# A nanobody against an aminoglycoside phosphotransferase domain-containing protein

The target is an aminoglycoside phosphotransferase domain-containing protein from *Rhizobium pisi*.

Target sequence: MIVDWLDACCGNPLADVCRTYLLLRHAVPERAMDYVETYAAMSGAEVGAILAWLAPIAAARLTEGVADENDELLRLAGVA

Starting nanobody, numbered sequentially along the chain: DVQLVESGGGLVQPGGSLRLSCAYSGSTDYDPFIDWYRQAPGKERELVAGILIFKIFYADSTNYADSVKGRFTISRDSAKNTVYLQMNSLKPEDTAVYYCNALVLRYHGVDDYWGQGTQVTVSS

Folding the sequences together gives this model.
């Protein structure tokens, strides 16, 4: 991925994984935690460290004009 | 874009086996999900089995509906860009059109792509 992810995470892999989780949570909620848990198992990262990015990632996604996600994104960003 | 072509459906007796194939092509820059769904007459489409192609680790993660665990196996041949669904111990309730689906992560969301479907009929 060359351009699309550079704006989201400044190269932090856990932030990238968390952004993928956020997208999946909206589109295919039944696979979202599978993705996070699989990454954690393969990389040695903690699920909590990945999900700690959720509030800032949700806040960043609100600036992208995704109206159908806004209610959930506001909740996620406010919890941070 | 991603294109999907299913094959391998047919008529089989209860207790029999079939192997479905899903050939996929196109750009999957992120770690795509390649899933099998099915839809029986008068029912909603349901997830049967899925595979997450985790490119960064050169590894796959699989998931199954409870109704098929232990009987169905999803697998992938990366050299052929093909995902397989091995269906063993087939039951009449497995009768459905089986669809291959790809979920592709994009910057602004998730795109999904569907194949044409292949009929599986389990009949005594």
């Amino acid at each position: 991925m060359i351009v699309d992810w550079l704006d989201a995470c400044c190269g932090n892999p856990l932030a990238d994984v968390c952004r993928t989780y956020l997208l999946l949570r909206h589109a295919v909620p039944e696979r979202a935690m599978d993705y996070v848990e699989t990454y954690a198992a393969m990389s040695g990262a903690e699920v909590g460290a990945i999900l700690a990015w959720l509030a800032p990632i949700a806040a960043a996604r609100l600036t992208e004009g995704v109206a159908d996600e806004n209610d959930e994104l506001l909740r996620l960003a406010g919890v941070a | 874009d991603v294109q999907l072509v299913e094959s391998g459906g047919g008529l089989v007796q209860p207790g029999g086996s079939l192997r479905l194939s899903c050939a996929y092509s196109g750009s999957t820059d992120y770690d795509p999900f390649i899933d099998w769904y099915r839809q029986a007459p008068g029912k909603e489409r349901e997830l049967v089995a899925g595979i997450l192609i985790f490119k960064i680790f050169y590894a796959d993660s699989t998931n199954y509906a409870d109704s098929v665990k232990g009987r169905f196996t999803i697998s992938r041949d990366s050299a052929k860009n093909t995902v397989y669904l091995q269906m063993n111990s087939l039951k009449p309730e497995d009768t459905a059109v089986y669809y291959c689906n790809a979920l592709v992560l994009r910057y602004h969301g998730v795109d999904d792509y569907w194949g044409q479907g292949t009929q599986v009929t389990v009949s005594s």

Every structure and binding outcome here is computed, and none has been measured.

## CDR3 and the target's T20 to V28

Step 1 makes the replacements T28I, L105I and G109R in the binder, and predicted binding places the variant above the starting sequence. In CDR3, I105 keeps the leucine's packing against the target's T20 and L24 and adds Y35, so its branched shape may suit this nonpolar surface. Binder H108 also gains a hydrogen bond to the target's E64. Position 28 has no lasting contact before or after, and position 109 only grazes the target's L23. No single replacement can be credited, and all three enter the parent sequence, the best design so far.

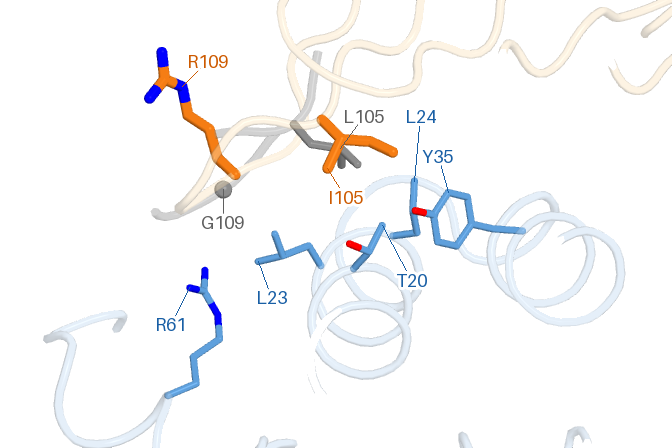
L105I and G109R near the target's T20, L23, L24 and Y35, with old side chains gray, new ones orange and target residues blue. Throughout, dashed lines are the polar contacts of just the one model drawn; only those that persist from model to model count as bonds in the text.

Step 2 combines L103V, Y107R and D112N, all in CDR3: a better binder, by prediction. The shorter V103 stays against the target's V28 but gives up R31. R107 keeps the backbone hydrogen bond to the target's R19 while losing the tyrosine's packing there, and N112 newly brushes V28. These contacts do not explain the gain. All three replacements are carried forward.

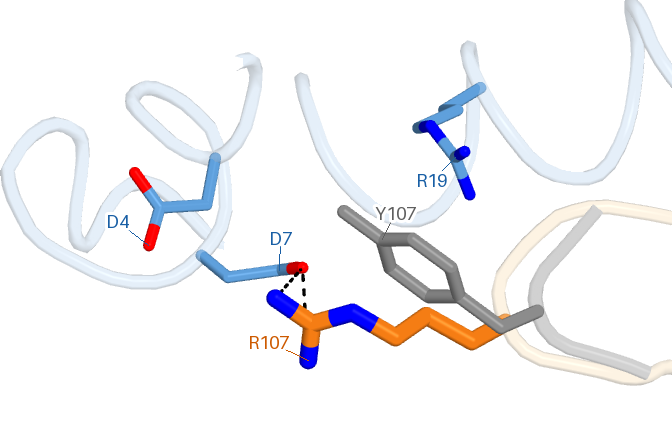
Y107R beside the target's D4, D7 and R19.

## CDR1 and CDR2 around the target's Y35

Step 3 introduces Y30T, F54I and K55I. Judged against the parent sequence, the variant's modelled hold is neither firmer nor looser. F54, in CDR2, lies against the target's Y35, T38, Y39 and M42, whereas the smaller isoleucine reaches only T38 and M42. Binder positions 30 and 55 make no stable contact in either form. The ring at 54 appears dispensable, and the parent sequence stays.

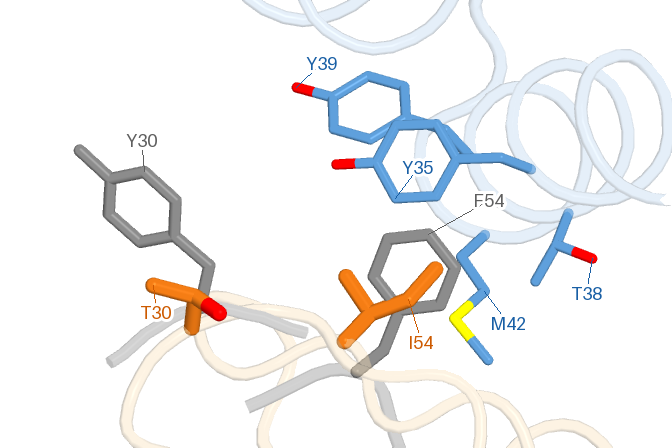
F54I and Y30T, with the target's Y35, T38, Y39 and M42.

Step 4 makes F33A, A59L and N112D, which fall below the parent sequence in predicted binding. The CDR1 ring of F33 rests on the target's L24, R31 and Y35, but alanine only skims R31, and binder I105 loses Y35 as well. L59 meets the target's M42 as alanine does, and D112 loses a faint contact with V28. Removing the ring is a plausible cause, though it is not tested alone. The variant is dropped.

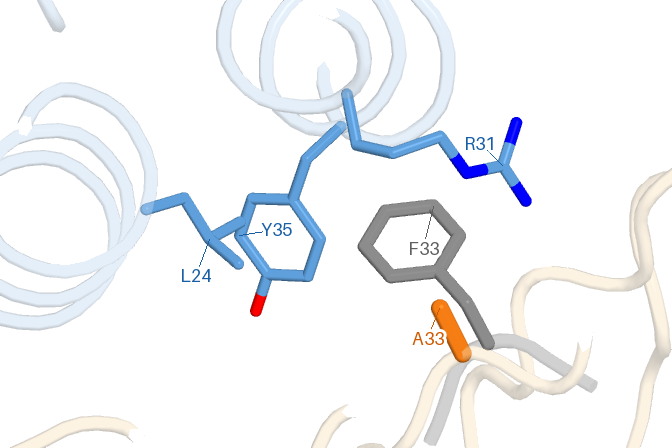
F33A beside the target's L24, R31 and Y35.

Step 5 is F54Y alone: no change in expected binding. Tyrosine keeps the target's Y35, T38 and M42 but loses Y39. The added hydroxyl brings no evident benefit on this largely nonpolar patch, so F54 remains.

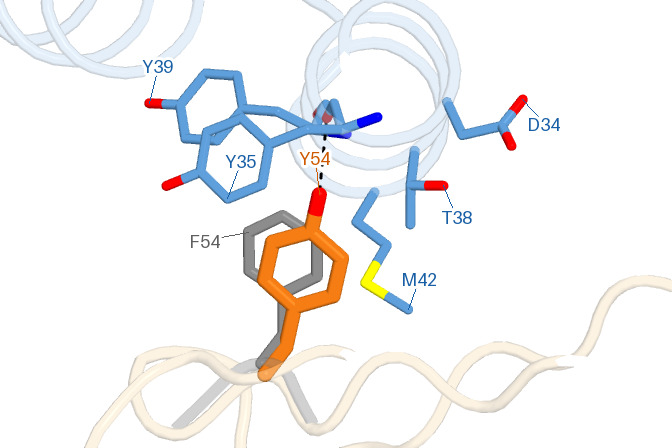
F54Y among the target's D34, Y35, T38, Y39 and M42.

Step 6 brings F33Y, L52F and F54W, and the computed grip is about as firm as the parent sequence's. Y33 gives up the target's L24 but forms hydrogen bonds to D34 and the backbone of Y35. F52 keeps the target's Y35 and loses T38, W54 covers the same residues as phenylalanine, and binder A59 loses M42. The new polar contacts may offset the lost packing. Nothing is carried forward.

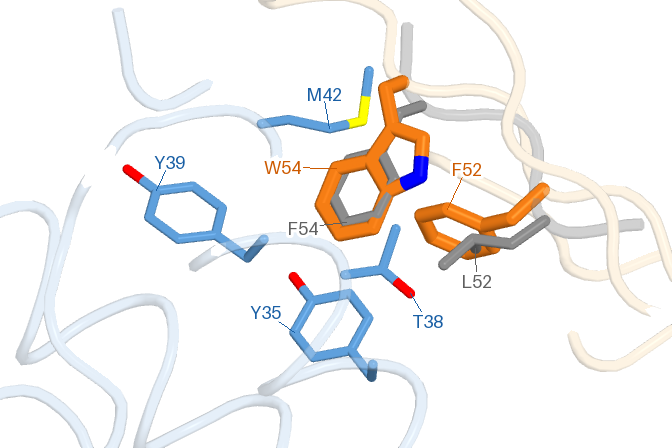
F54W and L52F against the target's Y35, T38, Y39 and M42.

Step 7 combines F54Y, A59Q and R106T, and the prediction places them below the parent sequence. Y54 keeps the phenylalanine's packing and adds hydrogen bonds to the target's backbone at Y35 and Y39. Q59 still meets the target's M42, and T106, like arginine, only grazes L23. Elsewhere, binder I105 loses the target's Y35, and H108 loses a hydrogen bond to R19. Since F54Y alone is neutral, suspicion falls on its companions or on the combination. The variant is set aside.

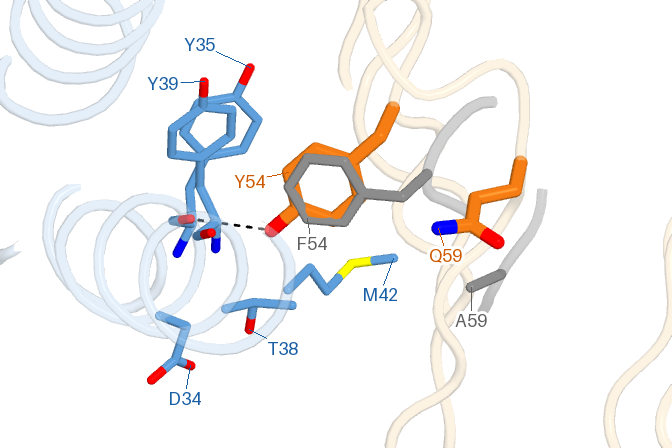
F54Y and A59Q near the target's Y35, T38, Y39 and M42.

Step 8 makes F33L, A59V and V103L: a worse binder in the model. L33 retains the target's R31 but not L24 or Y35, suggesting that a nonpolar side chain needs a ring's breadth to span this site. V59 and L103 keep their target partners, M42 and V28, while binder F54 loses M42. The parent sequence stands.

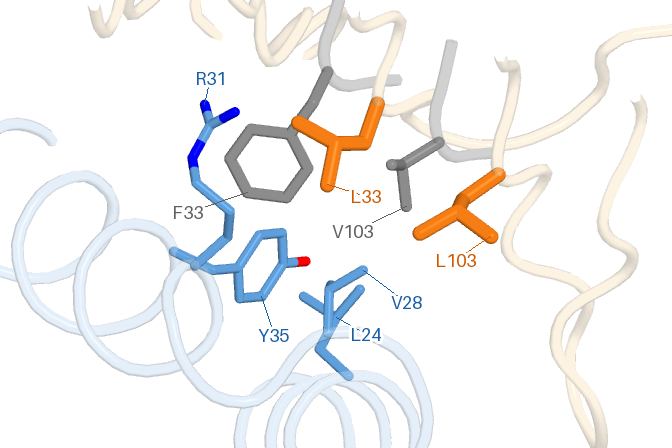
F33L and V103L with the target's L24, V28, R31 and Y35.

## Loop residues near the target's L23 and M42

Step 9 introduces D35E, R109Y and V110F, and the predicted hold is far looser than the parent sequence's. Before the change, binder D35 forms a salt bridge with the target's R31, R109 brushes L23, and V110 sits against L23, L24 and A27. The variant cannot be placed reliably on the target, so its contacts are unknown. A longer acid might misalign the salt bridge, or a ring might crowd the valine's site, but neither idea is tested separately. The variant is discarded.

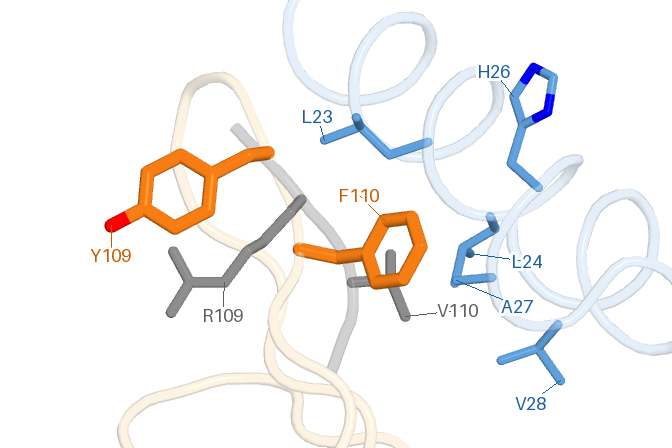
V110F and R109Y, with the target's L23, L24, H26, A27 and V28.

Step 10 makes I51M, F54L and R107Y, which are level with the parent sequence in predicted binding. Binder position 51 touches the target's R31 only lightly in either form. L54 keeps the target's T38 and M42 but loses Y35 and Y39. Y107 preserves the hydrogen bond to the target's R19, as a backbone contact need not depend on the side chain. None of the three is kept.

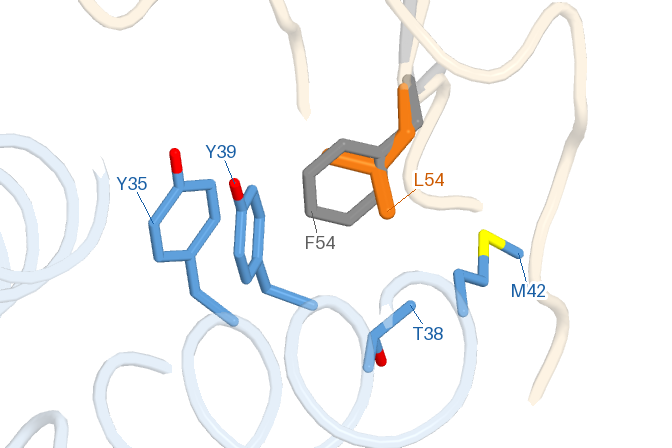
F54L beside the target's Y35, T38, Y39 and M42.

Step 11 is R109V: no change in computed binding. Both side chains merely brush the target's L23, so the positive charge at 109 seems unnecessary. R109 stays in the parent sequence.

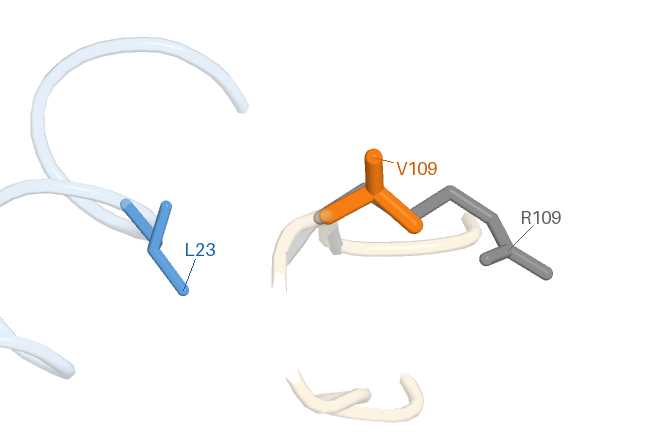
R109V next to the target's L23.

Step 12 is A59T, whose modelled hold is neither firmer nor looser than the parent sequence's. Threonine lies against the target's M42 as alanine does, while binder F54 loses that contact. A modest increase in size is tolerated here without benefit, and A59 remains.

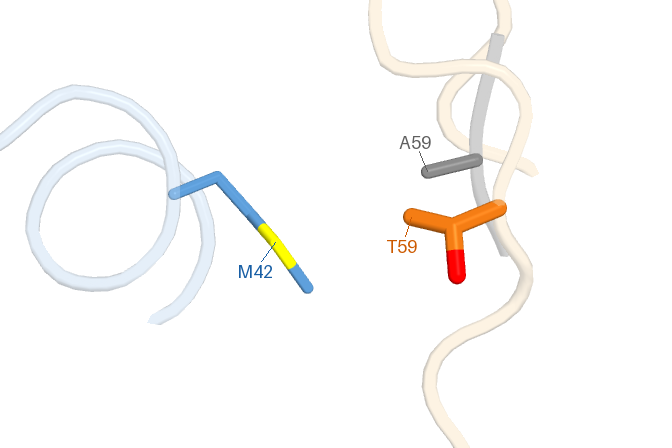
A59T against the target's M42.

## CDR1 and the neighbouring loops

Step 13 makes I34L in the binder's CDR1, and predicted binding places it above the parent sequence. Neither side chain has a persistent target contact, yet the binder's framework residue L47 now packs against the target's R31. The effect is probably indirect, perhaps a change in how the nanobody's interior supports its binding face. L34 is carried forward.

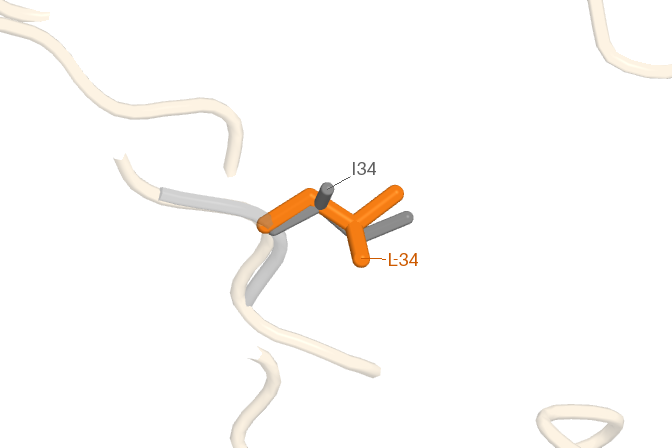
I34L, with no target residue close enough to be drawn.

Step 14 combines Y30T, P32N and F54I: a better binder, as modelled. Binder positions 30 and 32 have no stable target contact before or after. I54 keeps the target's Y35, T38 and Y39, although both it and A59 lose their packing on M42. Binder D31 gains packing against the target's Y35. Y30T and F54I bring no gain in step 3, so the difference may lie in removing the rigid proline, retaining K55 or having L34 present. All three replacements join the parent sequence.

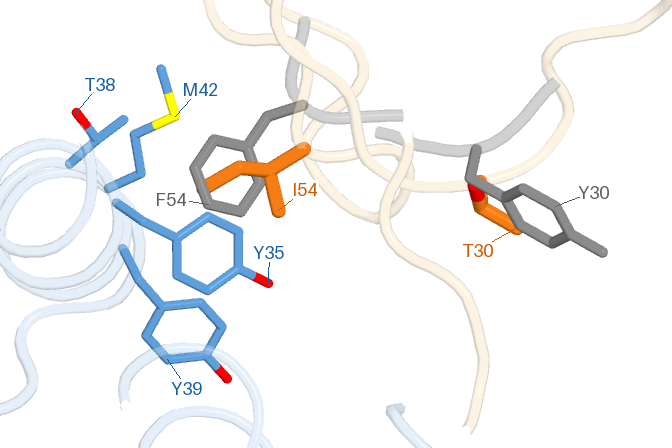
F54I and Y30T, with the target's Y35, T38, Y39 and M42.

Step 15 introduces F33V, R106Y and R107Q, and the expected hold is looser than the parent sequence's. V33 keeps the target's R31 but loses L24, and position 106 still only grazes L23. In the current parent sequence, R107 forms a salt bridge with the target's D7 as well as its backbone bond to R19, and neutral Q107 makes neither. Binder H108 trades its hydrogen bond to R19 for packing, while L47 loses the target's R31 and N63 its hydrogen bond to D34. With losses so widespread, the cause cannot be singled out. The variant is dropped.

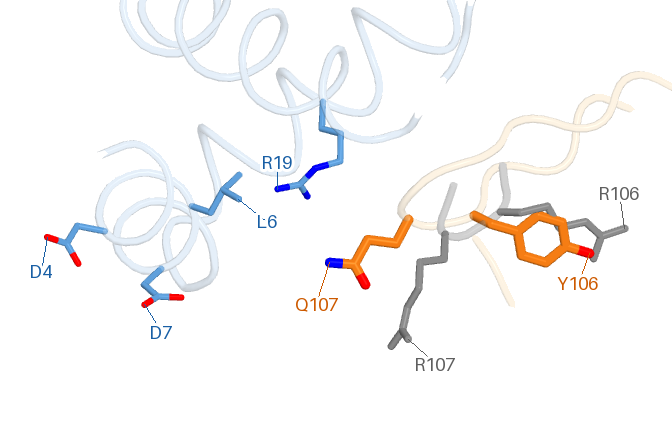
R107Q and R106Y near the target's D4, L6, D7 and R19.

Step 16 makes D31V, I54L and A59M, which fall below the parent sequence in computed binding. Valine cannot supply binder D31's hydrogen bond to the target's Y35, and it loses the packing there too. L54 gives up the target's Y39. New packing by M59 on the target's M42, and by binder D35 on R31, apparently fails to compensate. The parent sequence is unchanged.

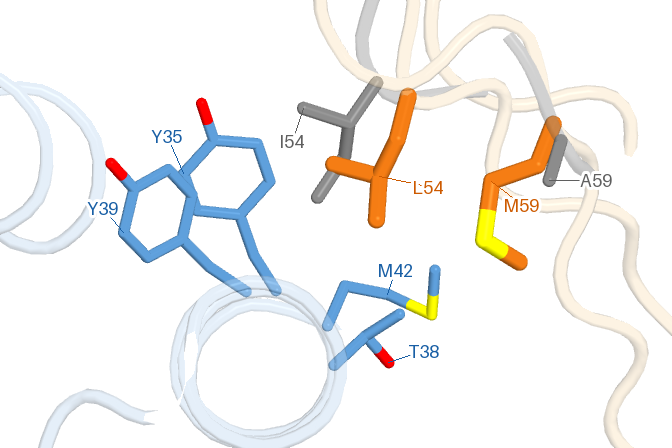
I54L and A59M beside the target's Y35, T38, Y39 and M42.

Step 17 combines D31F, F57V and V110S: a far worse binder, by prediction. Binder F31 loses hold of the target's Y35, and V57 keeps Y39 and M42 but no longer reaches S43. Small, polar S110 only skims the target's L23 and A27, leaving the valine's nonpolar site poorly filled, and R107 loses its salt bridge to D7. Binder I56 and A59 gain packing on Y39 and M42, but weakening several sites at once probably outweighs this. The variant is discarded.

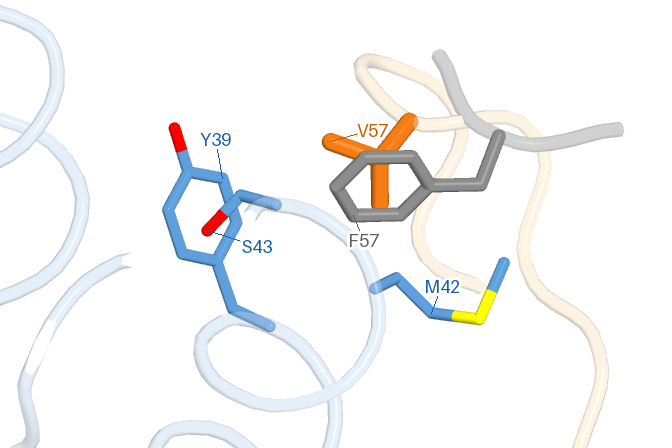
F57V against the target's Y39, M42 and S43.

Step 18 makes F33K, I56L and R109Y, and the modelled hold is looser than the parent sequence's. K33 abandons the target's L24 and R31 and just brushes D34, consistent with a charged chain being a poor substitute for a ring. L56 newly grazes the target's Y39, and Y109 stays at the edge of L23. Binder Y37 and N101 gain hydrogen bonds to the target's R31, but L47 loses R31, N63 its bond to D34 and R107 its salt bridge to D7. These replacements are not kept.

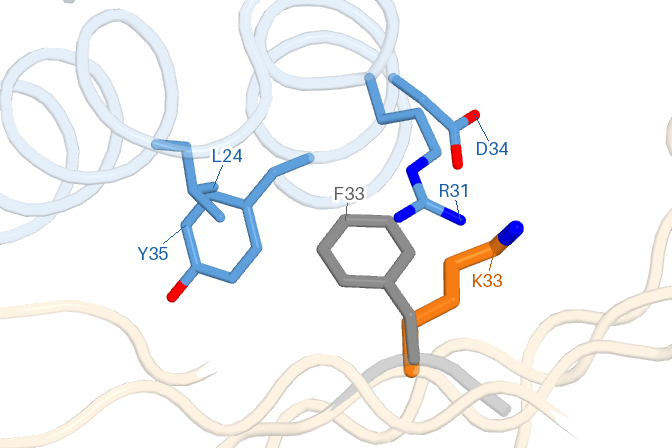
F33K near the target's L24, R31, D34 and Y35.

## The whole interface

The best design overall comes from step 14 and carries T28I, Y30T, P32N, I34L, F54I, L103V, L105I, Y107R, G109R and D112N. It is predicted to bind far better than the start, with moderate confidence in the modelled interface.

Final sequence: DVQLVESGGGLVQPGGSLRLSCAYSGSIDTDNFLDWYRQAPGKERELVAGILIIKIFYADSTNYADSVKGRFTISRDSAKNTVYLQMNSLKPEDTAVYYCNAVVIRRHRVDNYWGQGTQVTVSS

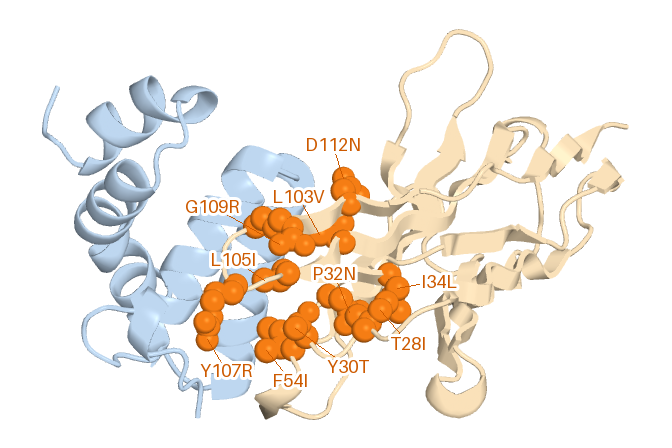
The final complex, with the target pale blue, the binder pale orange and side chains that differ from the start shown as orange spheres.

The predictions favor nonpolar coverage of the target's helices. In CDR3, compact branched side chains suit the surface: V103 on the target's V28, I105 on T20, L24 and Y35, and V110 on L23, L24 and A27. In CDR1, an aromatic ring is favored at 33, over the target's L24 and R31. In CDR2, L52, I54 and F57 cover the target's Y35, T38, Y39, M42 and S43, with position 54 accepting either aromatic or aliphatic residues.

Polar contacts surround this packing. The models favor keeping binder D31 for the target's Y35, D35 for R31, and H108 for D7, R19 and R61. Framework residues Y37, L47 and N63 meet the target's E30, R31 and D34. Arginine at 107 pairs with the target's D7, although a tyrosine variant is also tolerated. Residues outside the interface can matter too, as I34L shows.

The predictions disfavor variants with a non-aromatic residue at 33, a nonpolar residue at 31, or a residue larger or more branched in carbon than threonine at 59. They most strongly disfavor those that replace V110 with phenylalanine or serine, alongside changes such as D35E or F57V. Each warning comes from combined replacements, so it marks a risk rather than an isolated cause.